Q: A binder for this site has to satisfy two kinds of surface at once: a greasy, aromatic patch that wants to be buried away from water, and a rim of lysines and arginines that wants negative charge nearby. The target is the group II intron maturase-specific domain-containing protein from Bacteria, and the binder is a 91-residue helical miniprotein.
Target sequence: MRDWKLQLKAEKDLTDLSNMFNSKIIGWINFYGKFYKSEMYSTLRHINKALIMWARKKYKRLARHKKRAEYFLGRIAKQNPKLFKHWELGIKPTAE
Starting binder: NKIKKIKKELKKISKELKKQYKEVKKSKMSKERKKMILHLLSIADIIYYLAYKFIFDEDLDDDELDDLLELIKIINKLLKKAKKILKKDNQ

Computed backbone of the complex, before any changes:
């Protein structure tokens, strides 16, 4: 993705989602992460799938491009891993 | 058709989320058991929130429909686990 204006808009929109969700993700990881790691990782990967779908509906340039949407979010997660706790732990959409 | 099924399942999920949050609030169970359920509901709620906008889009391709059905399965698994914990306590 070469459109830096789209990336700036997406970073702002994702910050809004983080403000809504990140504390819940942190709490879930802290509570379940010691004893149920395999199931935890699977669930967190499905959150990323839901974010990819959200991005496909939010941004017309990504609408019919599932891989492009995944790579787009993956690059943002690489640059801003603290947006979501599970991204910070390395559970992120693929950047390439 | 898959769109009808998805809309029906998301509506059911919305009702079940509200019901289980209410039941946890009223329950006499321990603080730790409430946390266990609330964490499951919170993650289900996140996935639901991200998915619900698709019910207003009538131009979904088969790939999007399959992804939505998979997310619905994960939400229902989380809600089923939470329901089992709620039932064990008999309130």
How do the two meet?

A: Everything here, structures and outcomes alike, is computational prediction; no assay stands behind it. In the model, binder helix 2 lies over the oily part: its L50 reaches the target's L17, F21, A50, L51 and W54, while its H39 meets G27, W28, F31 and Y32. Binder helix 3 and the loop before it bring acids to the target's K49, R56, K57 and K66. The starting binder is the first incumbent, and each design changes one residue of whichever incumbent stands.

Q: Take D67E, on helix 3. The incumbent's D67 forms salt bridges with the target's K49 and K66 and packs against M53. Does the binder hold onto the target any differently?

A: Yes, it is predicted to lose some hold, so D67 stays. E67 keeps only the M53 contact, and both salt bridges disappear. The charge is unchanged, so the likely problem is that the longer side chain doesn't fit the spot between the two lysines.

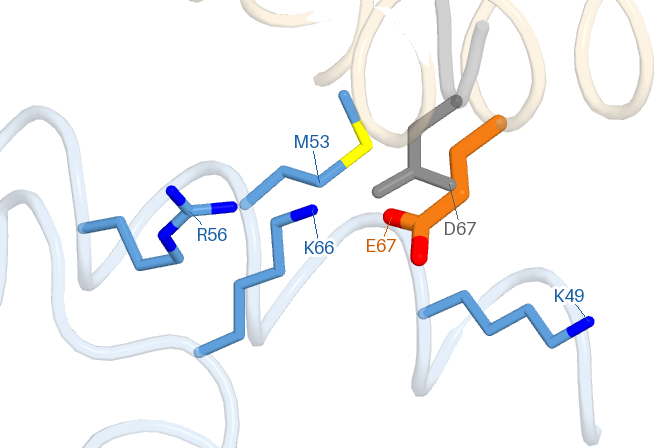
Close-up of D67E, with the old side chain in gray, the new one in orange and target residues K49, M53, R56 and K66 in blue. Each close-up shows one of several predicted models, with close polar atoms joined by dashes; the text counts only contacts that most of the models share.

Q: Suppose the incumbent acquires I74M. I74 sits further along helix 3, against the target's H46. Which direction would binding move?

A: Probably nowhere; the prediction stays flat, and I74 is kept. M74 rests on H46 just as the isoleucine does. One oily side chain seems to replace another here without consequence.

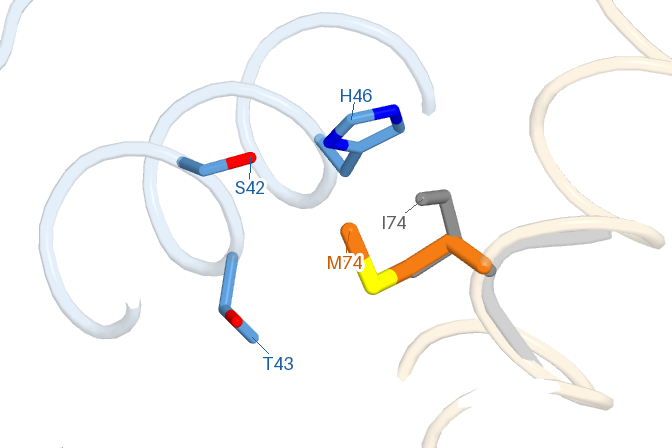
Close-up of I74M, with target residues S42, T43 and H46.

Q: Is the interaction likely to be reinforced by L50Q? L50, in helix 2, touches the target's L17, F21, A50, L51 and W54.

A: No, it is likely to be badly undermined; the predicted drop is large, and L50 remains. The model can't place Q50 reliably, so no new contacts can be read. The probable reason is polarity: an amide is a poor substitute for an oily side chain among so many nonpolar neighbors.

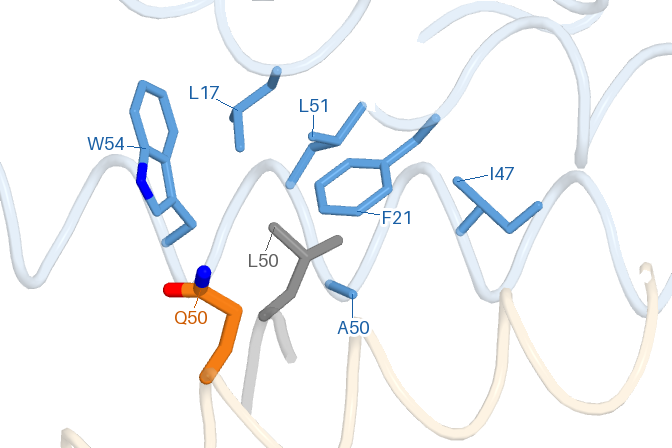
Close-up of L50Q, with target residues L17, F21, I47, A50, L51 and W54.

Q: What is your best estimate for F54L? F54, near the end of helix 2, lies against the target's M53 and K57.

A: It preserves binding, by this estimate, and F54 stays. L54 still covers M53 but loses K57. Several contacts shift around it, some gained and some lost. An aromatic ring doesn't appear essential here, perhaps because leucine is also oily enough to cover M53.

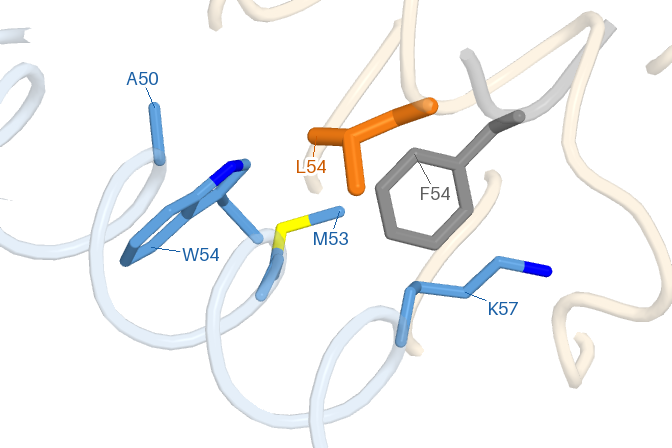
Close-up of F54L, with target residues A50, M53, W54 and K57.

Q: Now I43K, in the middle of helix 2. I43 is buried against the target's W28 and I47. If we swap in the lysine, is the hold any different?

A: Yes, much weaker in the prediction, so I43 is retained. K43 does find polar partners on the target: a salt bridge with E39 and hydrogen bonds to S42 and T43. But the whole pose shifts, and binder M36 loses its contacts with F31 and Y32. Putting a charge where an oily residue was buried is the likely cost, and the new polar contacts don't appear to repay it.

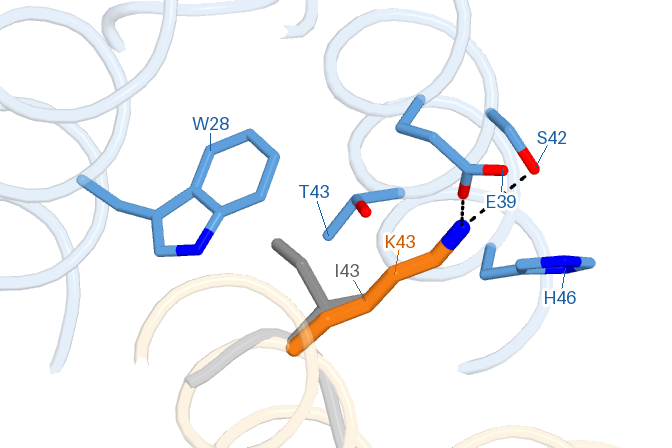
Close-up of I43K, with the old binder laid onto the new pose and target residues W28, E39, S42, T43 and H46.

Q: Imagine the incumbent with D61E. D61 is in the loop before helix 3, near the target's R56 and R64 but with little real contact. Where would binding go?

A: Nowhere much, according to the prediction, so D61 stays. E61 does gain a salt bridge with R64, presumably because it is longer. Elsewhere, though, binder D63 loses its salt bridge with K66, which may offset the gain.

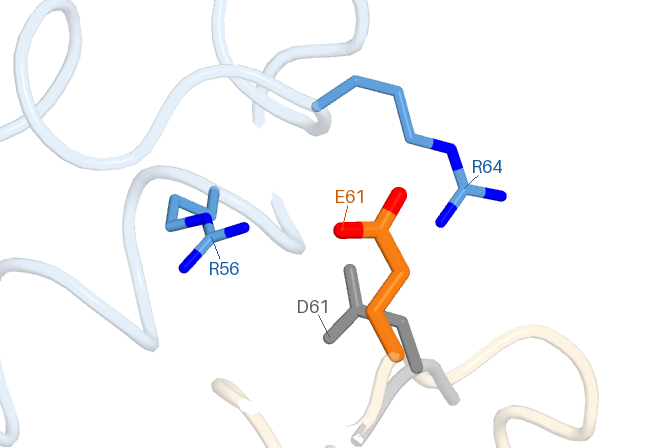
Close-up of D61E, with target residues R56 and R64.

Q: Would K81R reinforce the interaction? K81, late in helix 3, forms a salt bridge with the target's E39.

A: No, it is likely to leave things as they are, and K81 remains. R81 makes the same salt bridge. Either positive side chain seems to suit this acidic residue.

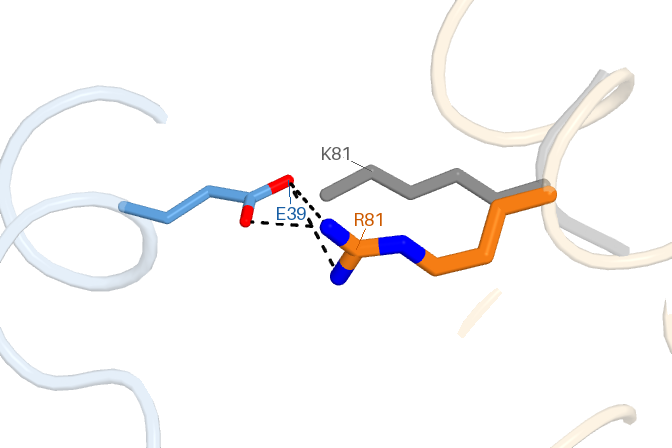
Close-up of K81R, with target residue E39.

Q: Next, L68I. L68, on helix 3, sits on the target's M53. Does that strengthen, weaken or preserve binding?

A: It weakens binding, by this estimate, and L68 stays. I68 still sits on M53, so the contacts don't explain the loss. A subtle difference in shape is possible, since isoleucine branches closer to the backbone.

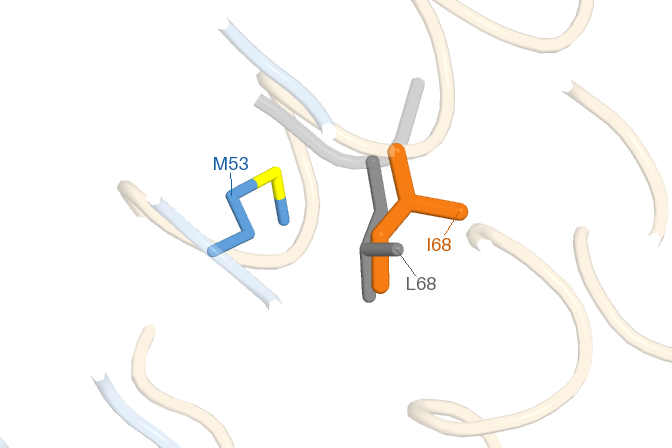
Close-up of L68I, with target residue M53.

Q: And L68V at the same position, again starting from L68 on M53? Does the binder hold any differently?

A: It too is predicted to hold less well, so L68 is kept. V68 also touches M53, and binder D67 even gains a contact with K49. The listed contacts again give no reason, but valine shares isoleucine's branching and is smaller as well.

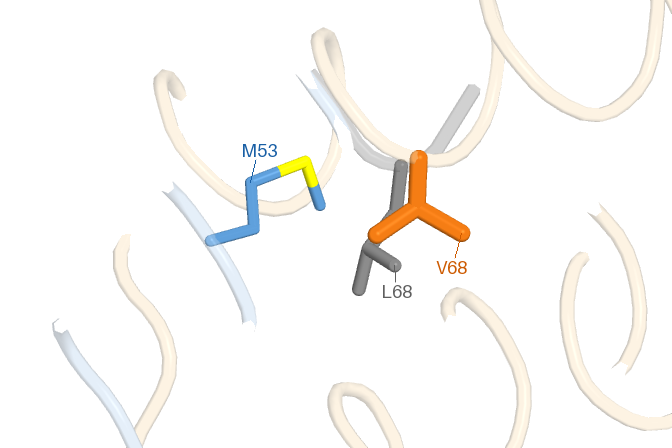
Close-up of L68V, with target residue M53.

Q: Helix 2 has its own I47, which packs against the target's I47. If the incumbent acquires I47V, which way does binding move?

A: Downward, most likely, so the binder keeps its isoleucine. V47 hardly reaches the target's I47. The simplest inference is size: valine is one carbon shorter and fills less of the oily contact.

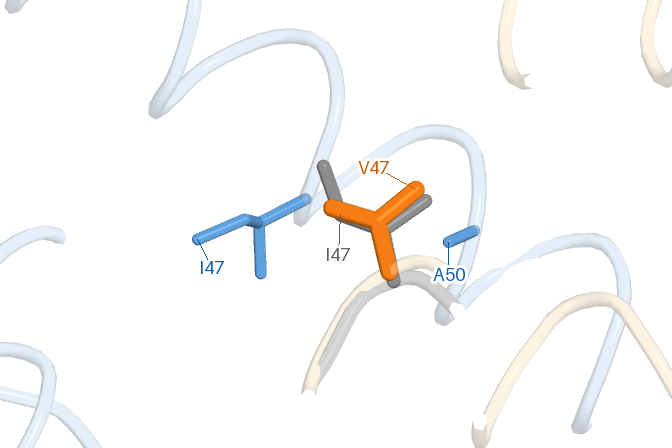
Close-up of I47V, with target residues I47 and A50.

Q: Is E32Q likely to reinforce the interaction? E32, early in helix 2, only grazes the target's F31.

A: No, the prediction is essentially unchanged, and E32 stays. Q32 settles more firmly against F31, but that earns nothing visible. Neither the negative charge nor the extra contact seems to matter much at this edge.

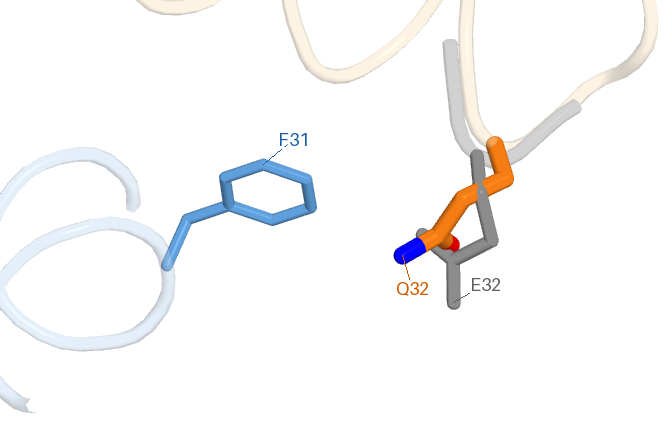
Close-up of E32Q, with target residue F31.

Q: What about L71Y? L71, on helix 3, nestles among the target's H46, K49 and A50.

A: My best estimate is that it weakens binding severely, so L71 remains. Y71 contacts K49, A50 and M53, and its side chain hydrogen-bonds to the backbone of A50. Yet contact with H46 is lost, both by this residue and by binder E70, and binder I47 comes off the target's I47. Tyrosine's bulk probably disturbs a closely fitted region.

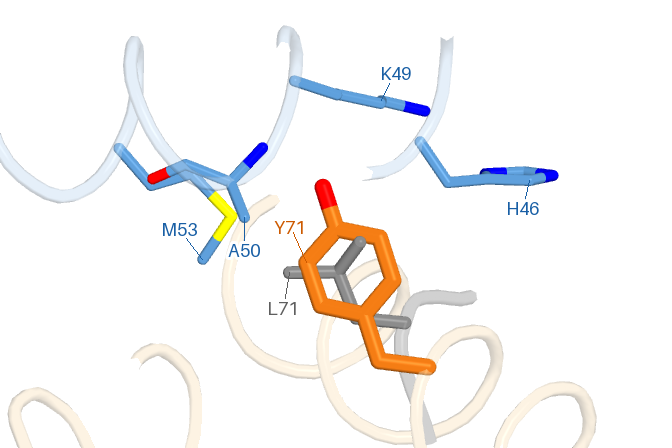
Close-up of L71Y, with target residues H46, K49, A50 and M53.

Q: Consider S42D on helix 2, where S42 lies against the target's K24. With aspartate there, does the binder hold on any differently?

A: Yes, it is predicted to hold on better, and S42D is carried forward in a new incumbent. D42 still packs against K24, with no salt bridge listed. A negative charge near a lysine is a plausible help, but the contacts alone don't prove it. Binder D67 also gains a contact with K49.

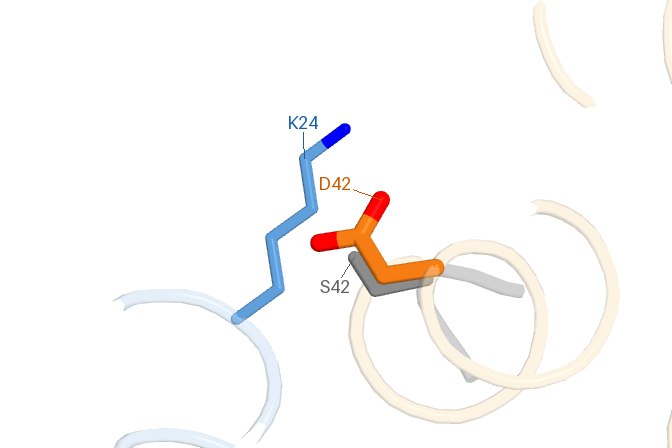
Close-up of S42D, with target residue K24.

Q: From that incumbent, try D42H. D42 packs against the target's K24. Which direction now?

A: Probably flat, by the prediction, so D42 stays. H42 packs on K24 too. That tempers the charge argument: histidine carries no negative charge, yet does about as well, so contact with K24 may matter as much as the acid.

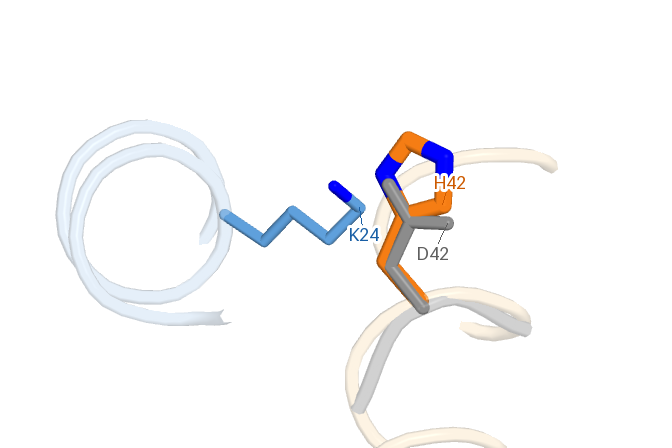
Close-up of D42H, with target residue K24.

Q: Would D67R reinforce the interaction? In this incumbent, D67 packs on the target's K49 and M53 and bridges to K49 and K66.

A: No, it is likely undermined, and D67 is kept. R67 still touches M53, but the salt bridges are gone and its positive charge sits close to the target's R56. Like charges repel, which is the probable reason. Binder E70 and L71 also lose their contacts with H46.

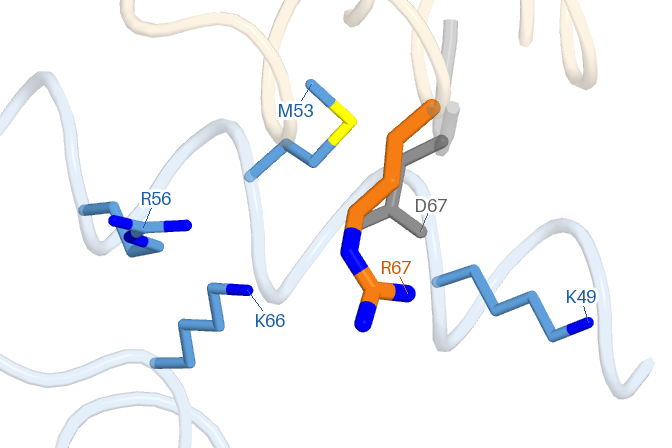
Close-up of D67R, with target residues K49, M53, R56 and K66.

Q: E32Q again, now on the incumbent carrying D42. E32 still only skims the target's F31. Your best estimate?

A: Binding is preserved, by this estimate, and E32 stays. Q32 skims F31 just as lightly. With so little contact either way, the side chain's charge seems to have little influence.

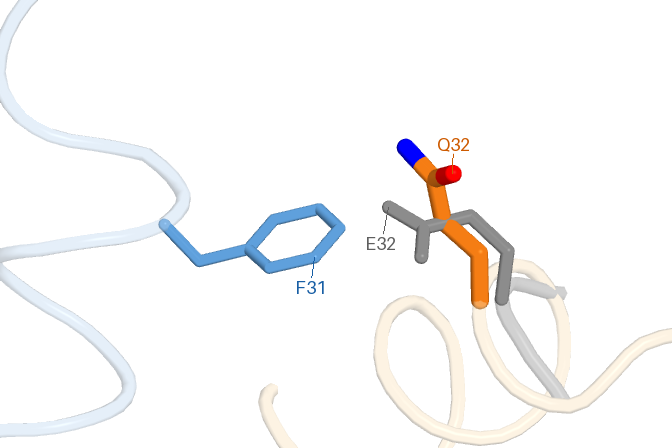
Close-up of E32Q in the incumbent carrying D42, with target residue F31.

Q: Now E64D, near the start of helix 3. E64 packs against the target's R56 without a salt bridge in this incumbent. Does the shorter acid change the hold?

A: Yes, for the better in the prediction, so E64D joins S42D in the incumbent. D64 forms a salt bridge with R56, and binder D59 gains one with R64. There are losses too: D61 gives up its salt bridge with R56, and D67 its contact with M53. Better pairing of charges is the likely reason.

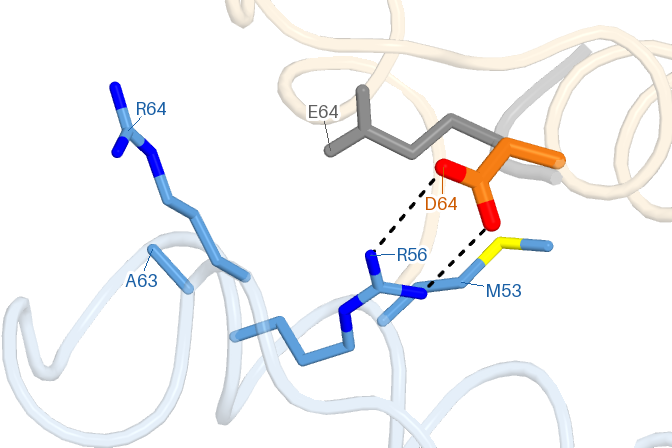
Close-up of E64D, with target residues M53, R56, A63 and R64.

Q: Suppose this incumbent acquires D59Q. D59, in the loop, now bridges to the target's R64. Where does binding go?

A: Most likely it stays put, so D59 is kept. Q59 packs on R64 without the salt bridge. Binder D57 switches its own salt bridge from K57 to R64, which may compensate for the missing charge.

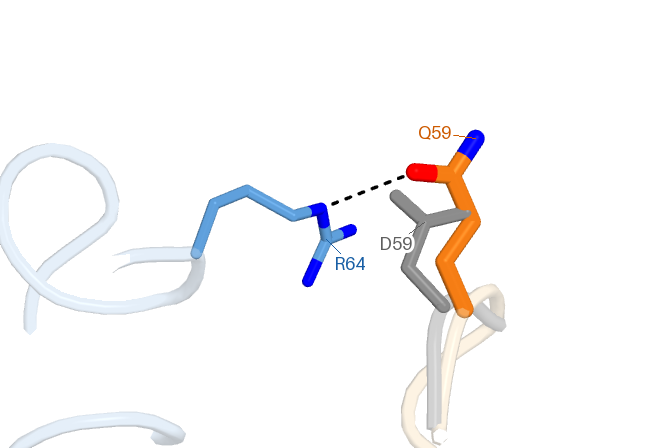
Close-up of D59Q, with target residue R64.

Q: And D59N, which also removes the charge facing the target's R64? Is that likely to reinforce anything?

A: No, the prediction is left as it was, and D59 stays. N59 hardly meets R64, and D57 loses its salt bridge with K57. Since binding still looks unchanged, these loop salt bridges probably contribute little.

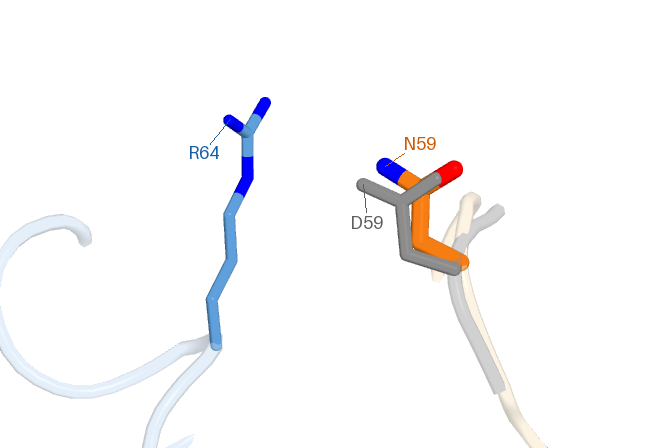
Close-up of D59N, with target residue R64.

Q: So which design stands as the overall best?

A: The one carrying S42D and E64D together, predicted to be far better than the starting binder.
Best design: NKIKKIKKELKKISKELKKQYKEVKKSKMSKERKKMILHLLDIADIIYYLAYKFIFDEDLDDDDLDDLLELIKIINKLLKKAKKILKKDNQ

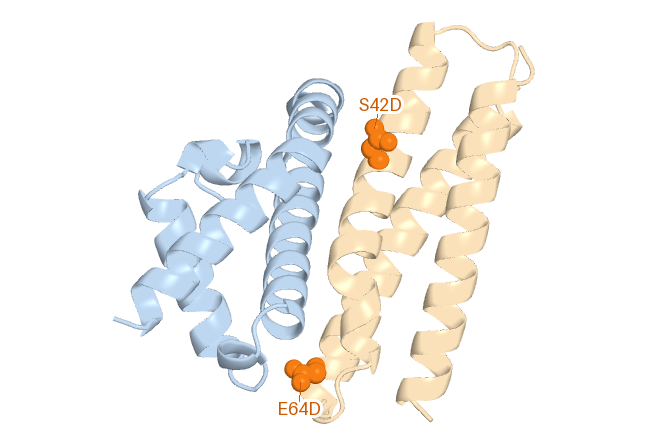
The whole complex, with the target in pale blue, the binder in pale orange and the side chains that differ from the start as orange spheres.

Q: What does this target want from a binder?

A: The predictions favor an oily face on helix 2. L50 and I43 should stay nonpolar, since a polar or charged replacement costs a great deal, and I47 should keep its full size. F54 is more forgiving and accepts leucine.

On helix 3, they favor leucine at 68 and 71: branched replacements at 68 and a bulky tyrosine at 71 all look worse. I74 tolerates another oily residue. D67 should remain aspartate, facing K49 and K66, as both a longer acid and a positive charge lose ground. Aspartate at 64 suits R56 better than glutamate does.

At 42, aspartate beats serine beside K24, but histidine matches it, so the need for an acid is unproven. Position 81 suits a positive side chain facing E39. The edges, at 32, 59 and 61, tolerate the changes tried, so they are unlikely places to find large gains. Above all, avoid burying polar or charged groups in the oily patch, or placing positive charge against the basic rim.